# Editing a minibinder against Parasponia andersonii anaerobic nitrite reductase

The binder covered a mostly helical surface of anaerobic nitrite reductase from Parasponia andersonii, where hydrophobic side chains were interspersed with histidines, hydroxyl groups and a few charges.

Target sequence: SSSEVNKVFTEEQEALVVKAWAVMKKNSAELGLQFFLKIFEIAPSAKNLFSYLKDSPVPLEQNPKLKPHATTVFVMTCESAVQLRKAGKATVKESDLKRIGAIHFKTGVVNEHFEVTRFALLETIKEAVPEMWSPEMKNAWGVAYDQLVAAIKFEMKPSST

Starting binder sequence: NKKDRELDFAIKLYLMLFTIAVEFMNEDKLKKEIADVKKEIKKAKHPMIKKALKTMRDVALDALKAQQ

Here is the predicted structure of the unmutated complex.
Amino acid sequence: SSSEVNKVFTEEQEALVVKAWAVMKKNSAELGLQFFLKIFEIAPSAKNLFSYLKDSPVPLEQNPKLKPHATTVFVMTCESAVQLRKAGKATVKESDLKRIGAIHFKTGVVNEHFEVTRFALLETIKEAVPEMWSPEMKNAWGVAYDQLVAAIKFEMKPSST
Amino acid sequence: NKKDRELDFAIKLYLMLFTIAVEFMNEDKLKKEIADVKKEIKKAKHPMIKKALKTMRDVALDALKAQQ
């Protein structure tokens, strides 16, 4: 679309994202949990999607069922952003993007949903790798995420059935 | 009303994340997620929650089929 904002993602930015992700992956279970805790802080009602959260006698951060699920979702989110620019090109399949876009359009996802996730993601990374955190690192992950979002937004249209 | 709008926002936020995640899951993870979501559908009483869970199930099933 001619109205889509294109963001430049440099080889230097890609290297920063890949380097940070390689370190973060070693602790992905804890980071996934921290990511979800931030999401639940912003949108507490999301806990209602998980029966085991409202019936549990333990705090959220100690819930044995939350961490594995949060790990999976967090890892896939990060991998999707990392993989979009792997090898200097978008490597995410067009068919995957079309399915994601169509569902987001049907669901009614709006910019605020993407912005909340952006905030939660960047804060999680900052806390995960403080020794690597810098304005440049923040910008690199931001651009990686923004390119993923732009690709999704381009596909947010009715199904062509 | 405000309570429904907050729930709607939270549901859409999670669906956004889940929809992305399932496209990058392997077959085993997708089958596990589908089974887990089906269990949650049976427990859900709130109409908005039940609908959201059914959407999650359908999205994951579509992703699984696309890997064939």

The first helix of this 68-residue minibinder supplied most of the interface, lying against target residues that included Ile39, Leu49, Met76, Ile100 and His104. Its second and third helices added smaller patches. All structures and binding effects here were computed, and none was measured.

Each candidate was compared with its parent sequence, the best design up to that point. Edited residues belong to the binder, and the partners they touched belong to the target.

## M16N+E23W

In the first helix, Met16 lay among the target's His104, Val109, His113, Phe114 and Thr117. Glu23 formed a salt bridge with Arg99 but sat near the similarly charged Asp96. The M16N+E23W variant was predicted to bind tighter than the starting design and became the parent sequence.

Asn16 hydrogen-bonded to His104 and Thr117, while Trp23 rested against Asp96, Arg99 and Ile100. Satisfying polar partners and relieving charge repulsion may both have helped.

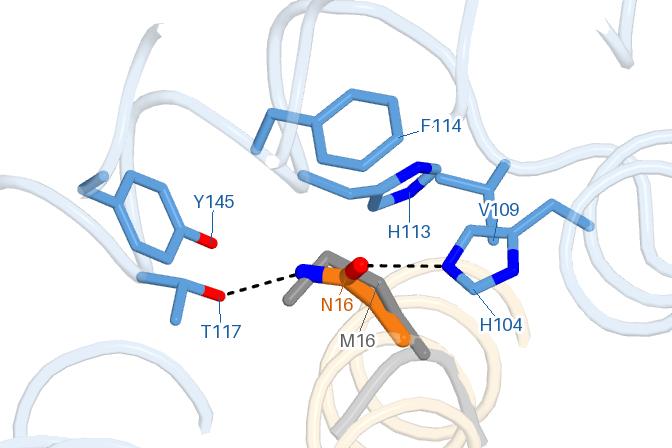
M16N, with the old side chain in gray, the new in orange, and target residues including His104 and Thr117 in blue. Throughout, dashed lines are the polar contacts of just the one model drawn; some don't hold up in repeat predictions, and the text doesn't count them.

## F24S+D36M

Phe24, at the end of the first helix, touched Met76, Ser80, Gln83 and Val92. Asp36, in the second helix, had no stable partner. After F24S+D36M, predicted affinity was lower, and the edits were dropped.

Ser24 kept Met76 and hydrogen-bonded to Ser80, and Met36 reached His69. These contacts probably could not replace the broad face of an aromatic ring.

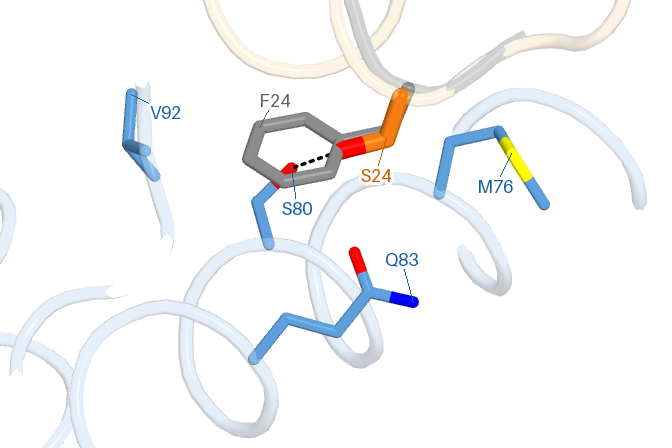
F24S beside target Met76, Ser80, Gln83 and Val92.

## Y14V+I20Q+E40M

In the first helix, Tyr14 touched Phe36, Leu49 and Phe50 and hydrogen-bonded to His69, while Ile20 met His104 and Ile152. Glu40, in the second, touched Phe50 and hydrogen-bonded to Ser51. Once the edits were introduced, the modeled interaction stayed about as strong, so the parent sequence was retained.

Val14 kept Leu49 and Phe50, Gln20 kept Ile152, and Met40 lay against Phe50 and Tyr52. The lost hydrogen bonds may have been worth little, since polar groups must shed water to form them.

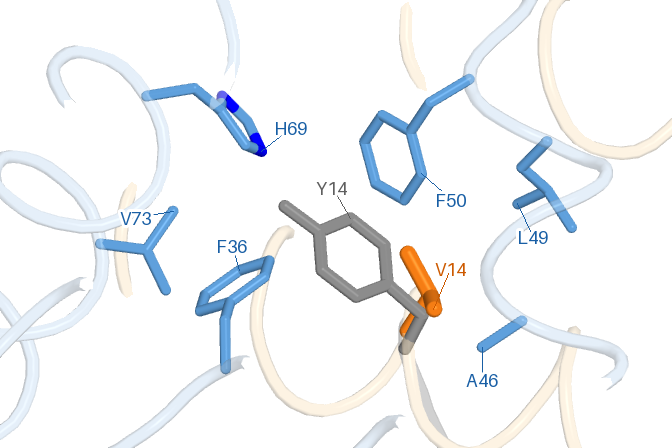
Y14V near target Phe36, Leu49, Phe50 and His69.

## F24L+E33H

Phe24 covered the patch around Met76 and Ser80, and Glu33, in the second helix, hydrogen-bonded to His69. The modeled complex suggested that F24L+E33H loosened binding, and neither edit was kept.

His33 preserved the hydrogen bond and added Thr72, but Leu24 touched only Ser80. Hydrophobic character alone therefore seemed insufficient at position 24, although His33 may have contributed to the decline.

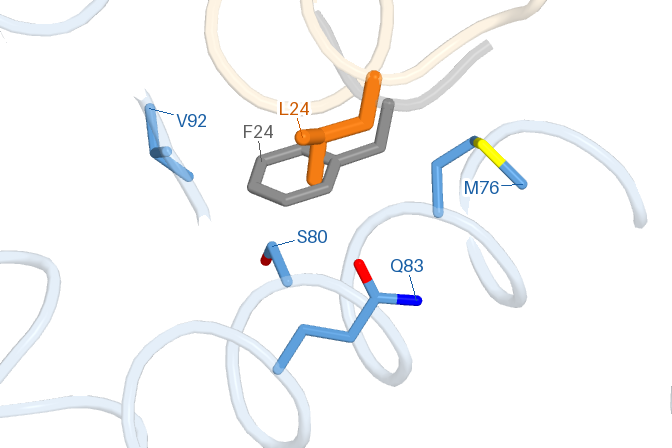
F24L with target Met76, Ser80, Gln83 and Val92.

## W23F+D62E

Trp23 lay against Asp96, Arg99 and Ile100, and Asp62, in the third helix, formed a salt bridge with Arg99. Introducing W23F+D62E raised predicted affinity, and both edits were carried forward.

Phe23 kept the tryptophan's partners and added Ile103. Glu62 maintained the salt bridge and also rested against Arg99, while binder Ala66 gained contact with Arg99 and a backbone hydrogen bond to Lys93. The smaller ring and longer acid plausibly let both helices settle more closely onto the target.

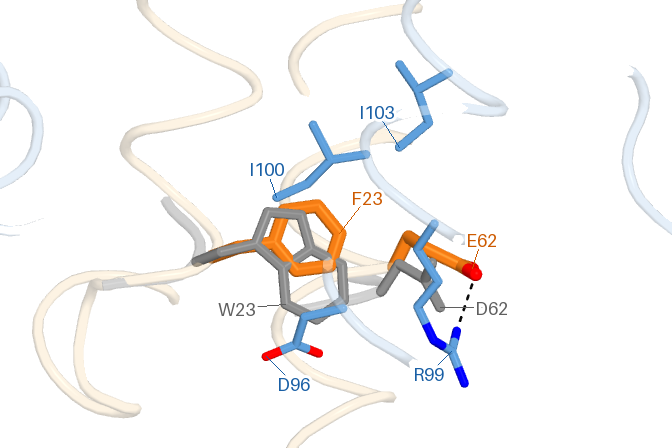
W23F+D62E around target Asp96, Arg99, Ile100 and Ile103.

## Y14M+V59I

Tyr14 linked the target's Phe36, Leu49 and Phe50 cluster to His69, and Val59, in the third helix, touched Ile103. This variant and the parent sequence were predicted to bind about equally, so the parent stayed.

Met14 lost the hydrogen bond but kept the cluster and added Ala46, and Ile59 still met Ile103. Nonpolar packing appeared to be the main job of position 14.

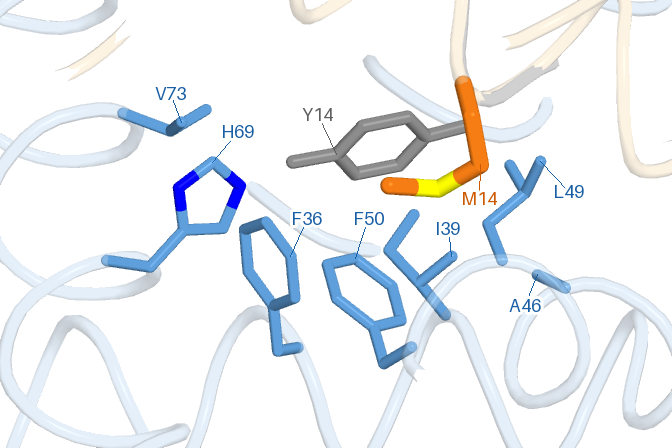
Y14M among target Phe36, Ala46, Leu49 and Phe50.

## Y14M+A21M

The same replacement of Tyr14 was paired with an edit at Ala21, a first-helix residue touching Val73 and Met76. After Y14M+A21M, computed affinity was essentially unchanged, and the candidate was set aside.

Met14 packed as before, and Met21 extended to His69 and Thr72. However, binder Ile20, Phe24 and Met25 lost contact with Ile152, Gln83 and Thr72, respectively, which may have offset the added reach.

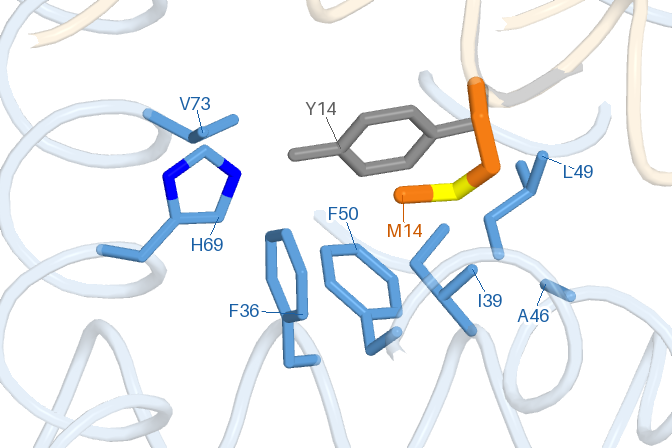
Y14M with target Ile39, Leu49, Phe50 and His69.

## Y14M+F24R

Here Tyr14, on the cluster around Phe50, was replaced along with Phe24, on the patch around Met76. Once Y14M+F24R was introduced, the predicted interaction persisted at much the same strength, and the parent sequence remained.

Arg24 lay along Met76 and Ser80, formed a salt bridge with Glu79 and hydrogen-bonded to the backbone of Thr91. Its long stem and charged tip together probably compensated for the ring.

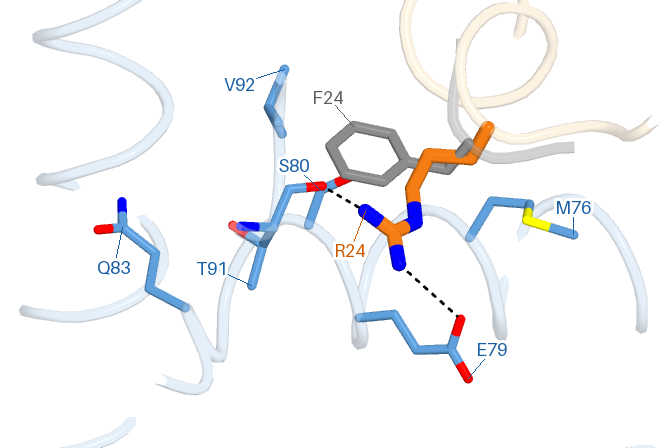
F24R near target Met76, Glu79, Ser80 and Thr91.

## M25Y+A66Y

Met25, in the loop after the first helix, touched Thr72 and Met76. Ala66, in the third helix, touched Arg99 and made a backbone hydrogen bond to Lys93. The model suggested that M25Y+A66Y slightly loosened binding, and the pair was not adopted.

Tyr25 found no new partners, and Tyr66 hydrogen-bonded to Arg99 but lost Lys93. Binder Glu33 also lost its bond to His69. The extra bulk may have disturbed neighboring contacts for little return.

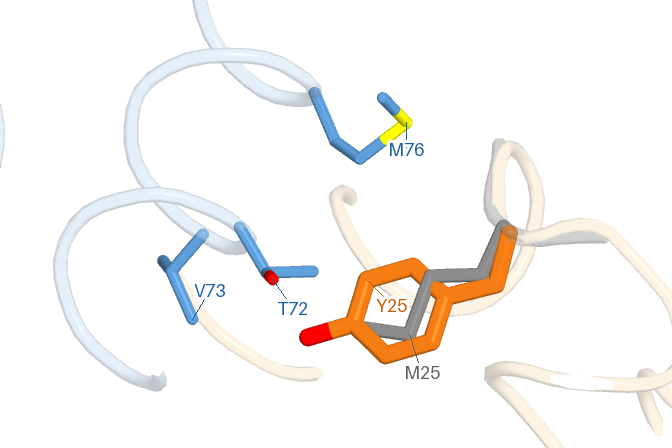
M25Y beside target Thr72, Val73 and Met76.

## Y14M+F24S

In the parent sequence, Tyr14 still hydrogen-bonded to His69, and Phe24 spanned Met76, Ser80, Gln83 and Val92. Introducing Y14M+F24S lowered predicted affinity, so the edits were discarded.

Ser24 again reached only Met76 and Ser80. This candidate differed from the roughly neutral Y14M+F24R only at position 24, which pointed to serine as the cause, probably because it covered too little surface.

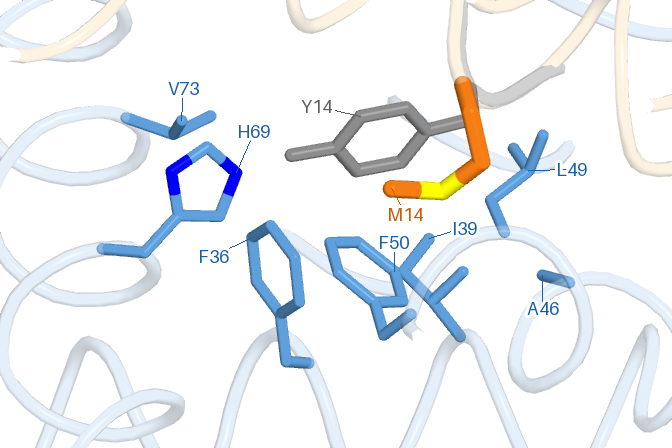
Y14M beside target Phe36, Leu49, Phe50 and His69.

## N16H+I20L+A21M

Along the first helix, Asn16 hydrogen-bonded to His104 and Thr117, Ile20 touched Ile152, and Ala21 touched Val73 and Met76. The variant was predicted to bind slightly tighter and became the parent sequence.

His16 hydrogen-bonded to His104 and Tyr145 while fitting against Val109, Phe114 and Thr117. Leu20 met Leu148, and Met21 added His69 and Thr72. Histidine may have usefully combined polarity with a flat packing surface, but the small gain could not be assigned to one edit.

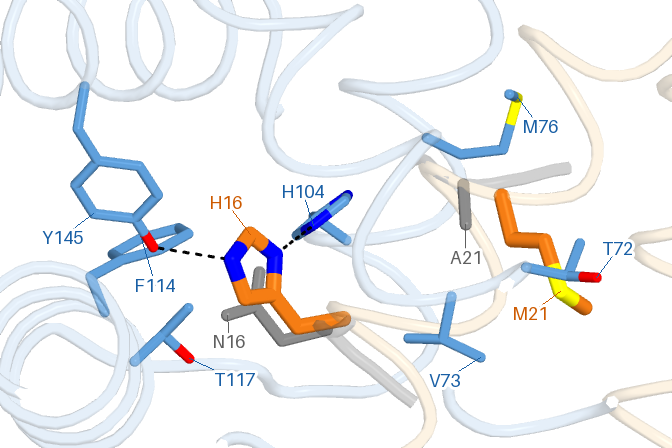
N16H+A21M with target Thr72, Met76, His104 and Tyr145.

## F24S+V59M

Phe24 now rested on Met76 and Ser80, and Val59 on Ile103. After F24S+V59M, expected affinity was lower, leaving the parent sequence in place.

Ser24 touched only Met76, and Met59 reached nothing beyond Ile103. Binder Tyr14 also exchanged its hydrogen bond to His69 for one to Tyr52. Reduced coverage at position 24 was again a likely contributor.

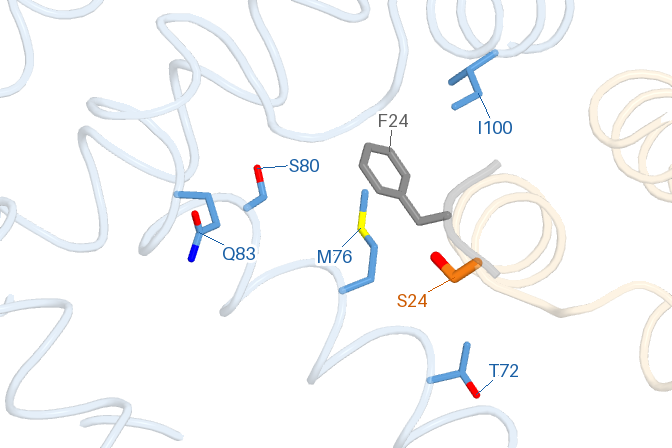
F24S near target Met76, Ser80 and Gln83.

## H16M+L17M+E27D

His16 hydrogen-bonded to His104 and Tyr145, and its neighbor Leu17 touched Phe35, Ile39 and Val73. Glu27, in the second helix, made no lasting contact. Once these edits were introduced, the modeled interaction weakened, and none was retained.

Met16 filled much the same site without those hydrogen bonds, Met17 kept the leucine's partners, and Asp27 remained unengaged. The missing polar bonds were a plausible cause, though binder Met21 also lost His69 and Met76.

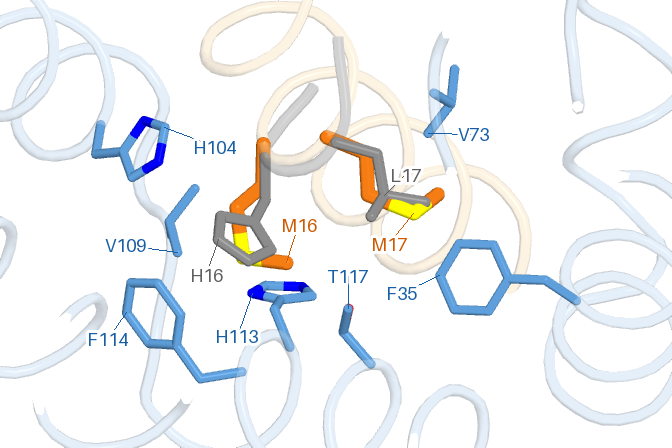
H16M+L17M among target Phe35, Val73, His104 and Phe114.

## M21A+F23E

Met21 touched His69, Thr72, Val73 and Met76, while Phe23 covered Asp96, Arg99, Ile100 and Ile103. The modeled complex indicated that M21A+F23E loosened binding, so the parent sequence stood.

Ala21 kept only Val73 and Met76. Glu23 formed a salt bridge with Arg99, but it sat near Asp96, and binder Glu62 lost its own bridge. An acid here probably brought both repulsion and competition for the arginine.

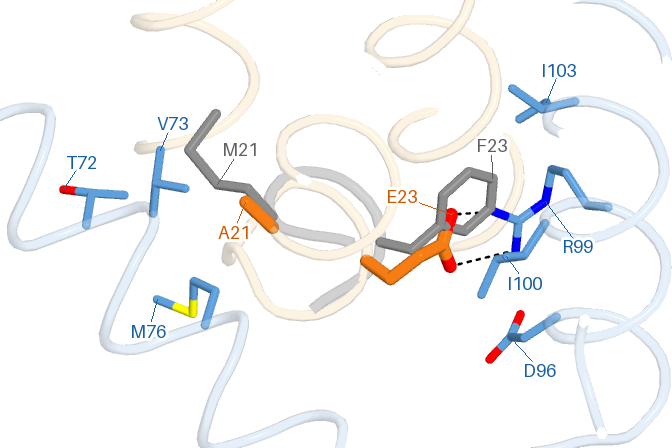
M21A+F23E with target Val73, Met76, Asp96 and Arg99.

## H16M+F24I

His16 linked His104 and Tyr145, and Phe24 lay on Met76 and Ser80. Introducing H16M+F24I slightly lowered predicted affinity, and the edits were not carried forward.

Met16 again packed without hydrogen bonds, while Ile24 kept Met76 and traded Ser80 for Thr91 and Val92. Those new contacts may have softened the loss, although the effects of the edits could not be separated.

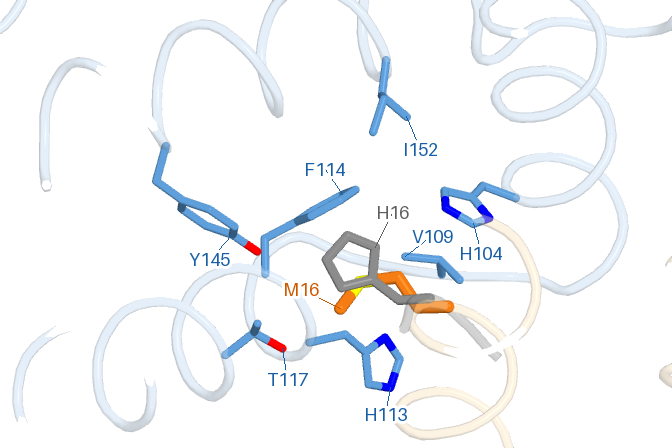
H16M among target His104, Phe114, Thr117 and Tyr145.

## The best design and what the predictions favored

The best design combined M16H+I20L+A21M+E23F+D62E relative to the starting binder and was predicted to bind far better, with a confidently modeled interface.

Best binder sequence: NKKDRELDFAIKLYLHLFTLMVFFMNEDKLKKEIADVKKEIKKAKHPMIKKALKTMRDVALEALKAQQ

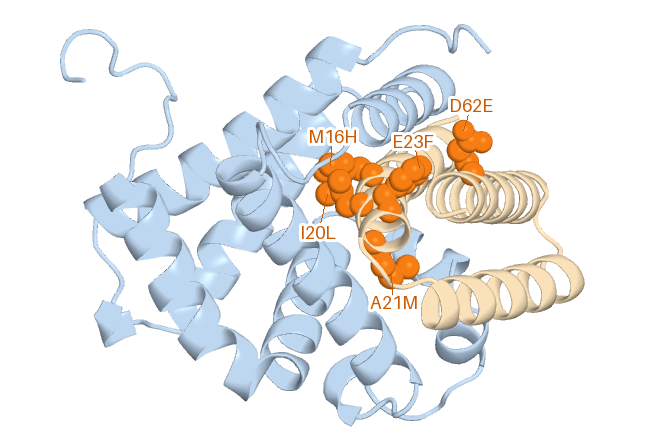
The whole complex, with the target in pale blue, the binder in pale orange and the side chains that differ from the start as orange spheres.

The binder's first helix carried the interface. Its Phe9, Leu13 and Leu17 provided hydrophobic packing throughout the retained designs. At position 16, the predictions favored a hydrogen-bonding side chain, histidine or asparagine, facing target His104. At position 23 they favored an aromatic ring, particularly phenylalanine accompanied by binder Glu62 on target Arg99. Position 24 needed reach across target Met76 and Ser80, which phenylalanine supplied and arginine roughly matched. Leucine at 20 and methionine at 21 suited the best design, and position 14 tolerated nonpolar replacements.

Because edits came in groups, these preferences remained inferences. On that basis, the predictions favored avoiding methionine at binder position 16, an acid at 23 beside target Asp96, paired tyrosines at 25 and 66, and serine or a branched aliphatic side chain at 24.